Q: The target is a bacterial protein, NTP pyrophosphohydrolase MazG putative catalytic core domain-containing protein.

Target sequence: MALNHRAIGLANELGELSEIIVKIKKLPINNSKRINIIEELGDMCWYLAGVARFLGQDIKPKKVLQYQIHNASDLHQLITKMAIQIGKITEIIKAATYFGKPINCKELSTAFDKLVFAISYLCKTINVSLEAVLKKNIDKLRIRYPEKFTEEKALNRDRSQERKALSK

Starting nanobody, numbered sequentially: EVQLVESGGGLVQTGGSLRLSCTASGSISILKRMGWYRQVPGTQYELVAGIYSTGGTLYEDSVKGRFTISRDNAKNTLYLQMNSLKPEDTGMYYCAGRKRFDISRSWGQGTQVTVSS

Predicted complex (target, then binder):
Amino acid sequence: MALNHRAIGLANELGELSEIIVKIKKLPINNSKRINIIEELGDMCWYLAGVARFLGQDIKPKKVLQYQIHNASDLHQLITKMAIQIGKITEIIKAATYFGKPINCKELSTAFDKLVFAISYLCKTINVSLEAVLKKNIDKLRIRYPEKFTEEKALNRDRSQERKALSK
Amino acid sequence: EVQLVESGGGLVQTGGSLRLSCTASGSISILKRMGWYRQVPGTQYELVAGIYSTGGTLYEDSVKGRFTISRDNAKNTLYLQMNSLKPEDTGMYYCAGRKRFDISRSWGQGTQVTVSS
């Protein structure tokens, strides 16, 4: 699956997540909304996994989470932080896809890490581990698209040119 | 691609009820989230009610307690029960749904709901 499809998918899933989050007026989050948030985060992580494979990085926070989500306003700010990083990811991938520019892997990795950090905070807020969210999504993919997980033609393109440039 | 067809719209007096139906050309069990959207003339579309494959629901504040979204996977049909209708509920109502990991939603053609005072 091409990187540009991953960027567009991230934006789409953020929109669906945002439709849930804007309806939350106070904490704690009720179980029906919690379950819906977990599903949206799982789908977002699926799109993010393509970026992770390109970078050679795991979907894990790189810093210790200090839990500071006190109210609905903090949740809404978290969505804004996700939107900023998805915008940066999209810009970088768009430049490569449509204007032939090499991917700035340092900038991409920075935006990726900040997005993962924001996702991890939301997971903590709803009392679910990021690992559990990832595992549940993988199981759904095995059921629905078993043959697609053995073929990665869009992501198997030779990127040795770009990796060599990045090592300079 | 899933095709969606709405029905059940019409003219109704304030305080009345309508039940909208949205029938899919294929299984709705493969759709991650389905929803009812409405457009009041001169405005943008808004999500009125949504339902996930897991059963979780989402409602616009102005309709909460009056509208109920439901799905029947065996009949491949999404419903919106609209009670205590008000003139401000007047608009074109659309059914929409998206397969997991498809980028675009499938939309129906819409069904008109008109609430007279």

A: All structures and binding changes here are computed from modelled interfaces, not measured.

Q: The first mutant combines Y52T in the nanobody's CDR2 with F101W in CDR3. What do the original residues do, and how does it fare?

A: Tyr52 lies against the target's Asn36, Glu39 and Glu40, hydrogen-bonding to Glu40. Phe101 rests on the target's Asp43, Trp46, Tyr47 and Leu141, with a backbone hydrogen bond to Tyr47. The mutant ranks worse and cannot be placed reliably on the target. Threonine may be too short or tryptophan too bulky, but their effects cannot be separated.

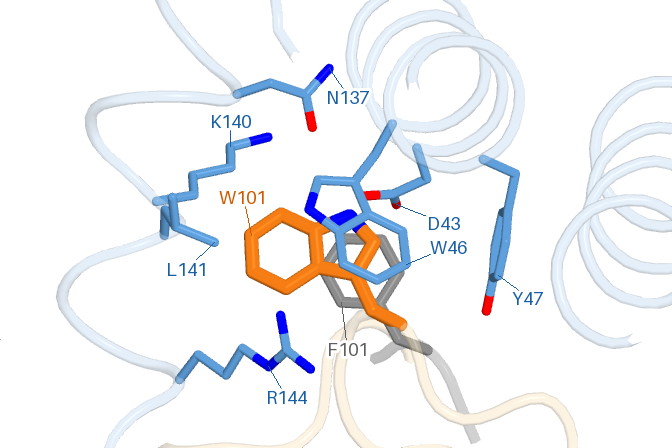
F101W near the target's Asp43, Trp46 and Tyr47, with the old side chain gray, the new one orange and target residues blue. Dashes in these pictures mark polar contacts in a single prediction; the description keeps to bonds found in a majority of the models.

Q: What about K99E in CDR3?

A: Lys99 has no consistent contact with the target. Predicted affinity decreases, and the binding pose becomes uncertain. No lost contact explains this, though reversing a positive charge may be unfavorable in a loop facing so many acidic target residues.

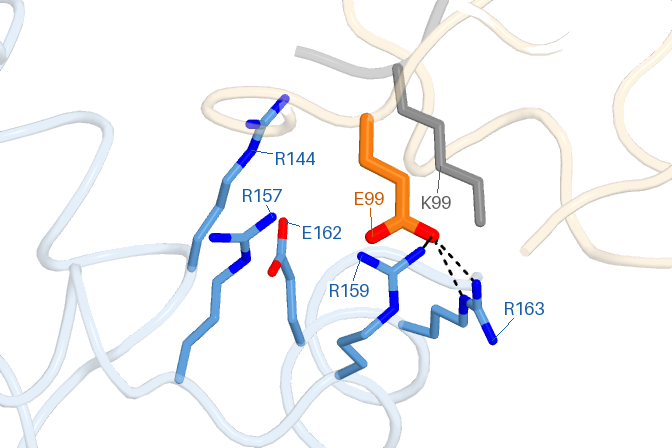
K99E with the target's Arg144, Arg157, Arg159, Glu162 and Arg163.

Q: How does T57V in CDR2 compare?

A: Thr57 only grazes the target's Ser32 and Asn36. The substitution is predicted to be tolerated, with no gain. Val57 makes backbone hydrogen bonds with both residues, which suggests that the threonine hydroxyl is dispensable. The starting design remains the template, the best design so far.

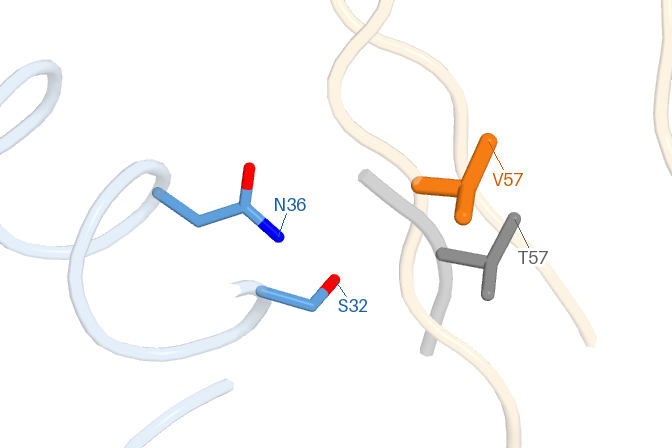
T57V beside the target's Ser32 and Asn36.

Q: And G56N, one position earlier?

A: Gly56 also just brushes the target's Ser32 and Asn36. Predicted affinity increases, and this mutant becomes the template. Asn56 hydrogen-bonds to the target's Asn36, plausibly because it offers an amide where glycine has no side chain. Other gains may contribute: the nanobody's Arg33 adds a salt bridge to the target's Glu40, its framework Tyr37 settles against Glu19, and its Leu47 makes a backbone hydrogen bond with Lys23.

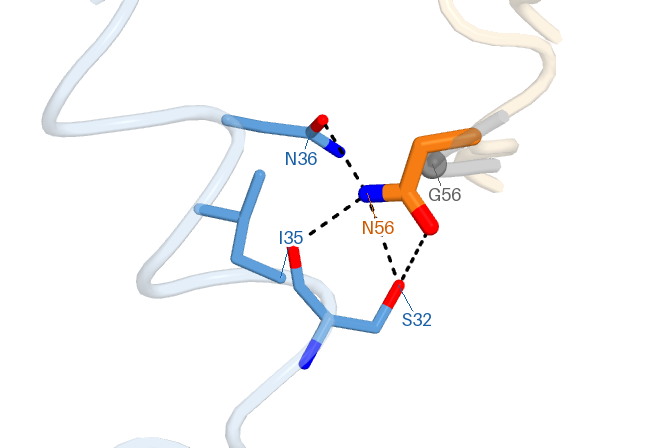
G56N with the target's Ser32, Ile35 and Asn36.

Q: What happens with R33Q in CDR1 plus Y52V?

A: Arg33 lies along the target's Glu16 and forms salt bridges with Glu19 and Glu40, while Tyr52 covers Asn36, Glu39 and Glu40. This mutant ranks far worse, and no dependable complex emerges. Glutamine lacks the charge, and valine lacks both ring and hydroxyl, so the pair probably weakens two neighboring holds on the acidic surface.

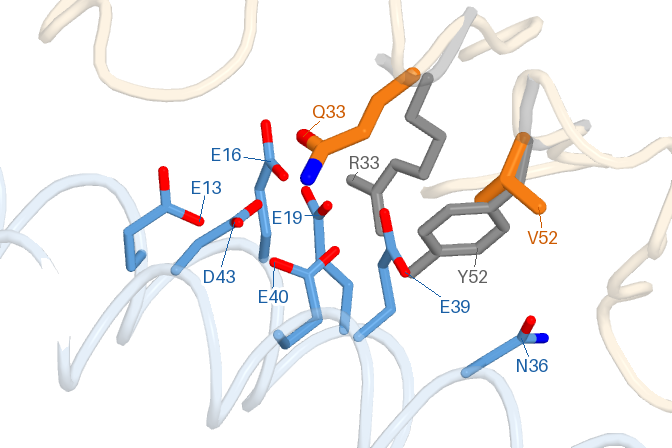
R33Q and Y52V, overlaid on the template's pose, with the target's Glu16, Glu19, Asn36, Glu39 and Glu40.

Q: What does L31F do in CDR1?

A: Leu31 makes no lasting contact with the target. The substitution is predicted to be damaging. Phe31 makes none either, so the contacts offer no explanation. The larger ring might disturb the loop carrying the nanobody's Lys32, which forms salt bridges with the target's Glu13, Glu16, Glu40 and Asp43.

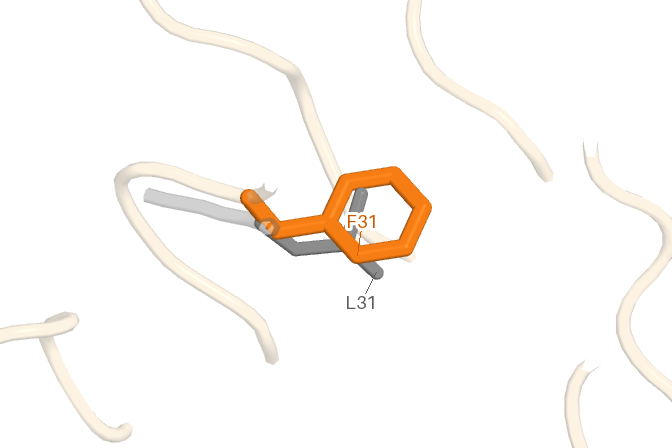
L31F, with no target residue close enough to be drawn.

Q: How about R33W together with Y59W in CDR2?

A: Arg33 pairs with the target's Glu19 and Glu40, whereas Tyr59 only skims its Lys23. Predicted affinity decreases sharply, leaving no trustworthy pose. Position 33 is the likelier cause, since a bulky neutral ring cannot replace salt bridges, but this mutant does not isolate it.

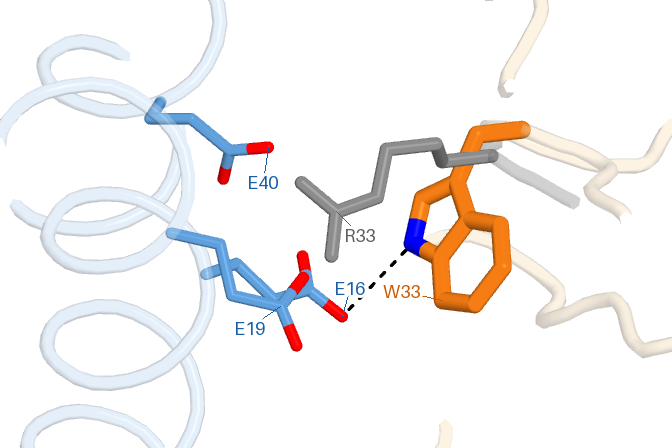
R33W among the target's Glu16, Glu19 and Glu40.

Q: What follows from R100Q and R105Y, both in CDR3?

A: Arg100 forms salt bridges with the target's Glu39 and Asp43, lies close to the like-charged Lys140, and has a backbone hydrogen bond with Arg144. Arg105 pairs with the target's Glu16. The combination is predicted to be severely damaging, and its placement is unresolved. Removing both positive charges probably costs too much attraction to the target's carboxylates, whatever relief it brings near Lys140.

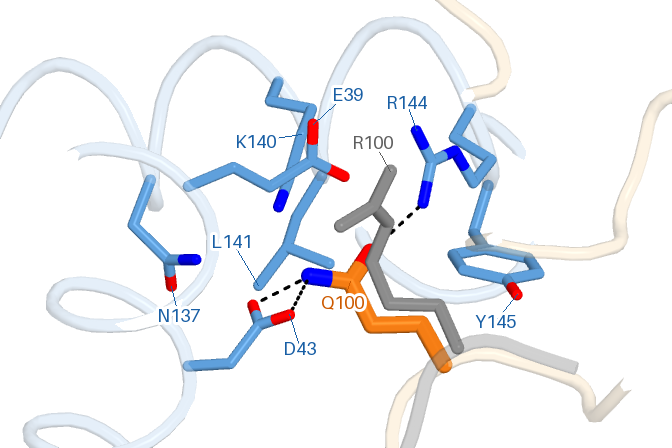
R100Q with the target's Glu39, Asp43, Lys140 and Arg144.

Q: And L58Y in CDR2 with R100F?

A: Leu58 nestles against the target's Ile20, Lys23 and Lys33, and Arg100 pairs with its Glu39 and Asp43. The mutant ranks far below the template, without a convincing pose. Phenylalanine cannot form salt bridges, and tyrosine may crowd the space that leucine fills. Either could account for the result.

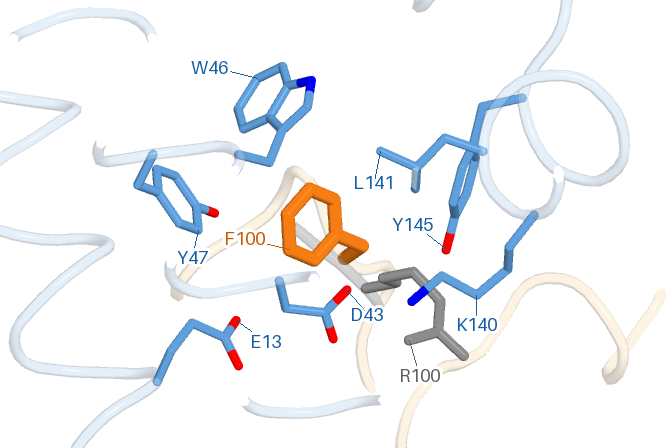
R100F with the target's Glu13, Asp43, Trp46, Tyr47 and Lys140.

Q: What does Y59W do when paired with I103T in CDR3?

A: Tyr59 has only a glancing contact with the target's Lys23. Ile103 leans on the target's His5 and Ile8 and has a backbone hydrogen bond with Asn12. The pair is predicted to be advantageous, and both substitutions enter the template. Trp59 remains marginal to the interface, while Thr103 keeps the Ile8 and Asn12 contacts but loses His5. These contacts do not explain the gain, and neither substitution can take sole credit. Since Trp59 is acceptable here, R33W looks more responsible for the earlier loss.

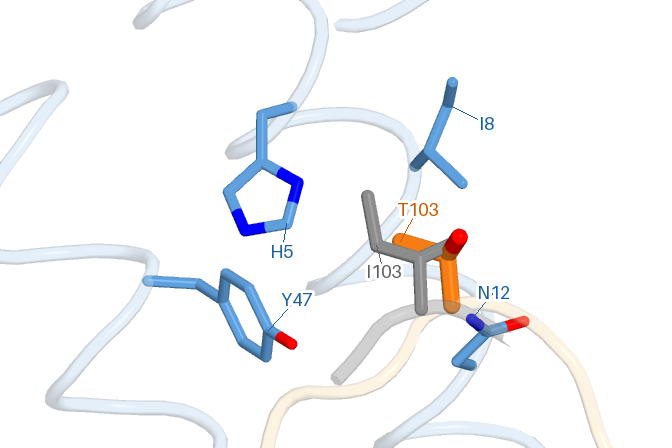
I103T with the target's His5, Ile8, Asn12 and Tyr47.

Q: How do T54N in CDR2 and R98H in CDR3 fare?

A: Thr54 has no regular partner on the target, while Arg98 forms salt bridges with its Glu13 and Glu16. Predicted affinity is essentially unchanged, so the template stays. Asn54 lightly touches the target's Ile35, His98 hydrogen-bonds to Glu16, and the nanobody's Thr103 loses its backbone bond with Asn12. Histidine's polar contact may partly compensate for the lost salt bridges, and other basic nanobody residues lie nearby.

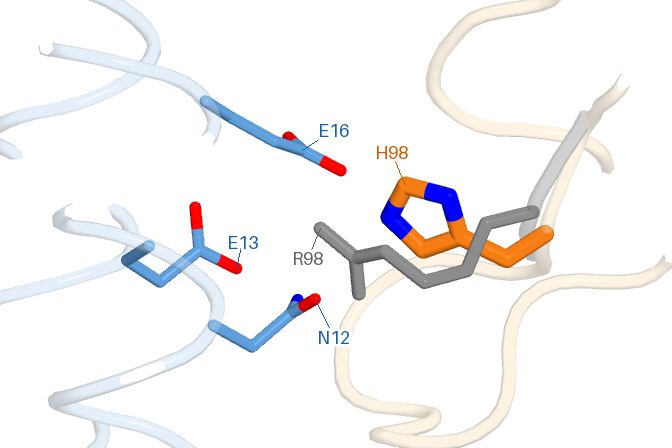
R98H facing the target's Asn12, Glu13 and Glu16.

Q: What about T57Q with R105K?

A: In the current template, Thr57 makes backbone hydrogen bonds with the target's Ser32 and Asn36, and Arg105 forms salt bridges with its Glu16 and Glu19. The mutant ranks better and becomes the template. Gln57 keeps the backbone bonds, while Lys105 stays positive but only grazes the glutamates. The contacts do not account for the improvement, though they suggest that close pairing at position 105 is dispensable.

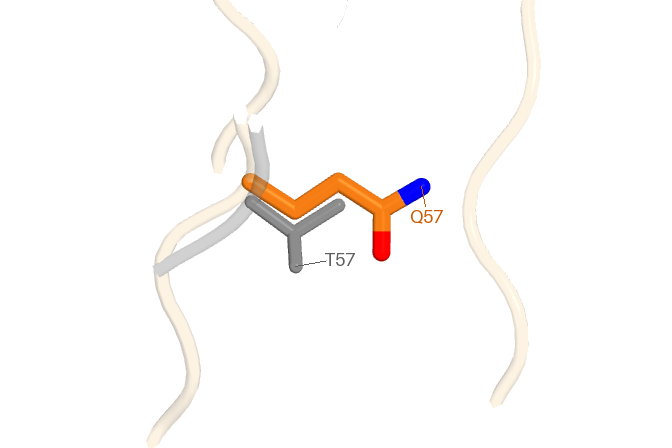
T57Q, with no target residue near enough to be shown.

Q: What is the effect of Y52E plus R100Y?

A: Tyr52 still covers the target's Asn36, Glu39 and Glu40, and Arg100 still pairs with its Glu39 and Asp43. Predicted affinity decreases greatly, and the binding arrangement is uncertain. Glu52 would bring a negative charge to the target's glutamates just as Tyr100 removes a positive one, so charge mismatch is a likely cause.

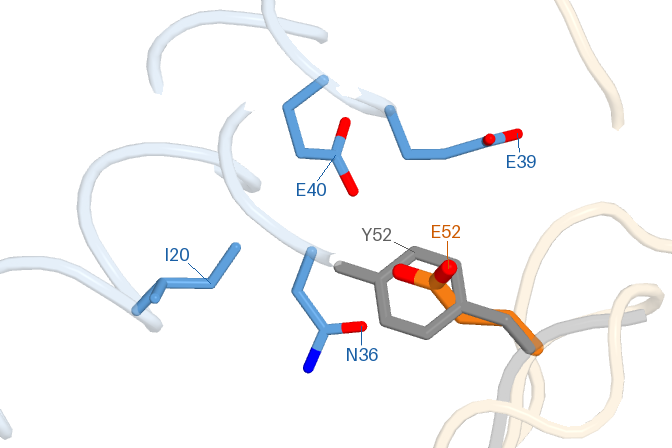
Y52E, overlaid on the template's pose, with the target's Ile20, Asn36, Glu39 and Glu40.

Q: And F101Y with T103S?

A: Phe101 sits against the target's Asp43, Trp46 and Tyr47, while Thr103 meets its Ile8 and has a backbone bond with Asn12. These substitutions are predicted to be tolerated, ranking about level with the template, and are not kept. Tyr101 preserves the ring's contacts and adds hydrogen bonds to the target's Asp43 and Asn137. Ser103, lacking threonine's methyl group, only skims Ile8 and Asn12. A gain and a loss may cancel, or both may matter little.

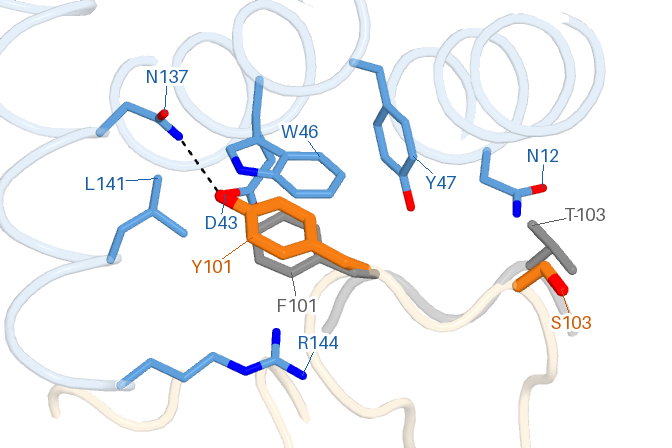
F101Y and T103S with the target's Asn12, Asp43, Trp46, Tyr47 and Asn137.

Q: How does L58V with S104G in CDR3 turn out?

A: Leu58 rests on the target's Ile20 and Lys23, while Ser104 has no persistent contact. The mutant ranks worse. Val58 retains Lys23 but no longer reaches Ile20, Gly104 gains no partner, and the nanobody's Leu47 loses contact with the target's Glu19. The shorter side chain probably loosens hydrophobic packing, although glycine could also make CDR3 too flexible.

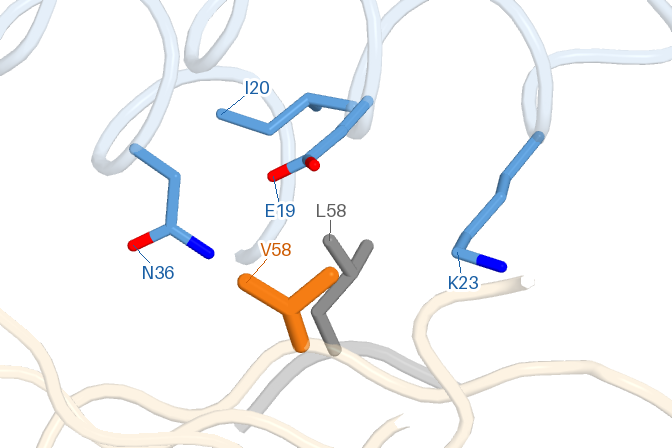
L58V with the target's Glu19, Ile20, Lys23 and Asn36.

Q: Which design is best overall?

A: The one carrying G56N, T57Q, Y59W, I103T and R105K. It ranks far better than the start, and its predicted interface is moderately confident.

Final sequence: EVQLVESGGGLVQTGGSLRLSCTASGSISILKRMGWYRQVPGTQYELVAGIYSTGNQLWEDSVKGRFTISRDNAKNTLYLQMNSLKPEDTGMYYCAGRKRFDTSKSWGQGTQVTVSS

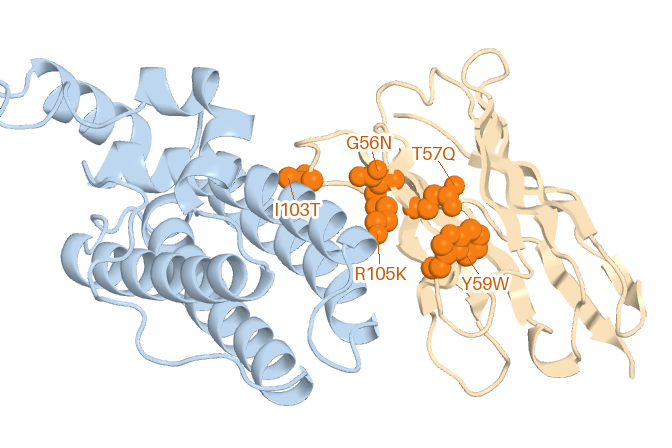
The final complex, with the target pale blue, the nanobody pale orange and side chains that differ from the start as orange spheres.

Q: What does this target want from a binder?

A: The predictions favor positive side chains facing its acidic helices. The nanobody's Lys32, never substituted, reaches the target's Glu13, Glu16, Glu40 and Asp43. Arg33 pairs with Glu19 and Glu40, and Arg100 with Glu39 and Asp43. Arg98 and position 105 appear more adaptable, accepting histidine and lysine respectively.

Around these charges, the predictions favor tyrosine at nanobody position 52 over the target's Asn36, Glu39 and Glu40, phenylalanine or tyrosine at 101 against Trp46 and Tyr47, and leucine at 58 against Ile20 and Lys23. Threonine suffices at 103 beside Ile8. Asn56 is the only substitution predicted to help on its own, although its hydrogen bond is not evident in the final model. The framework contributes too, with Tyr37 and Leu47 at the target's Glu19 and Glu60 paired with its Lys23.

The predictions argue against replacing the nanobody's Arg33, Tyr52 or Arg100, or resizing Leu58, though all of that evidence comes from double mutants. They also disfavor an acidic residue at 99 and a bulky ring at 31, even though neither original residue steadily touches the target.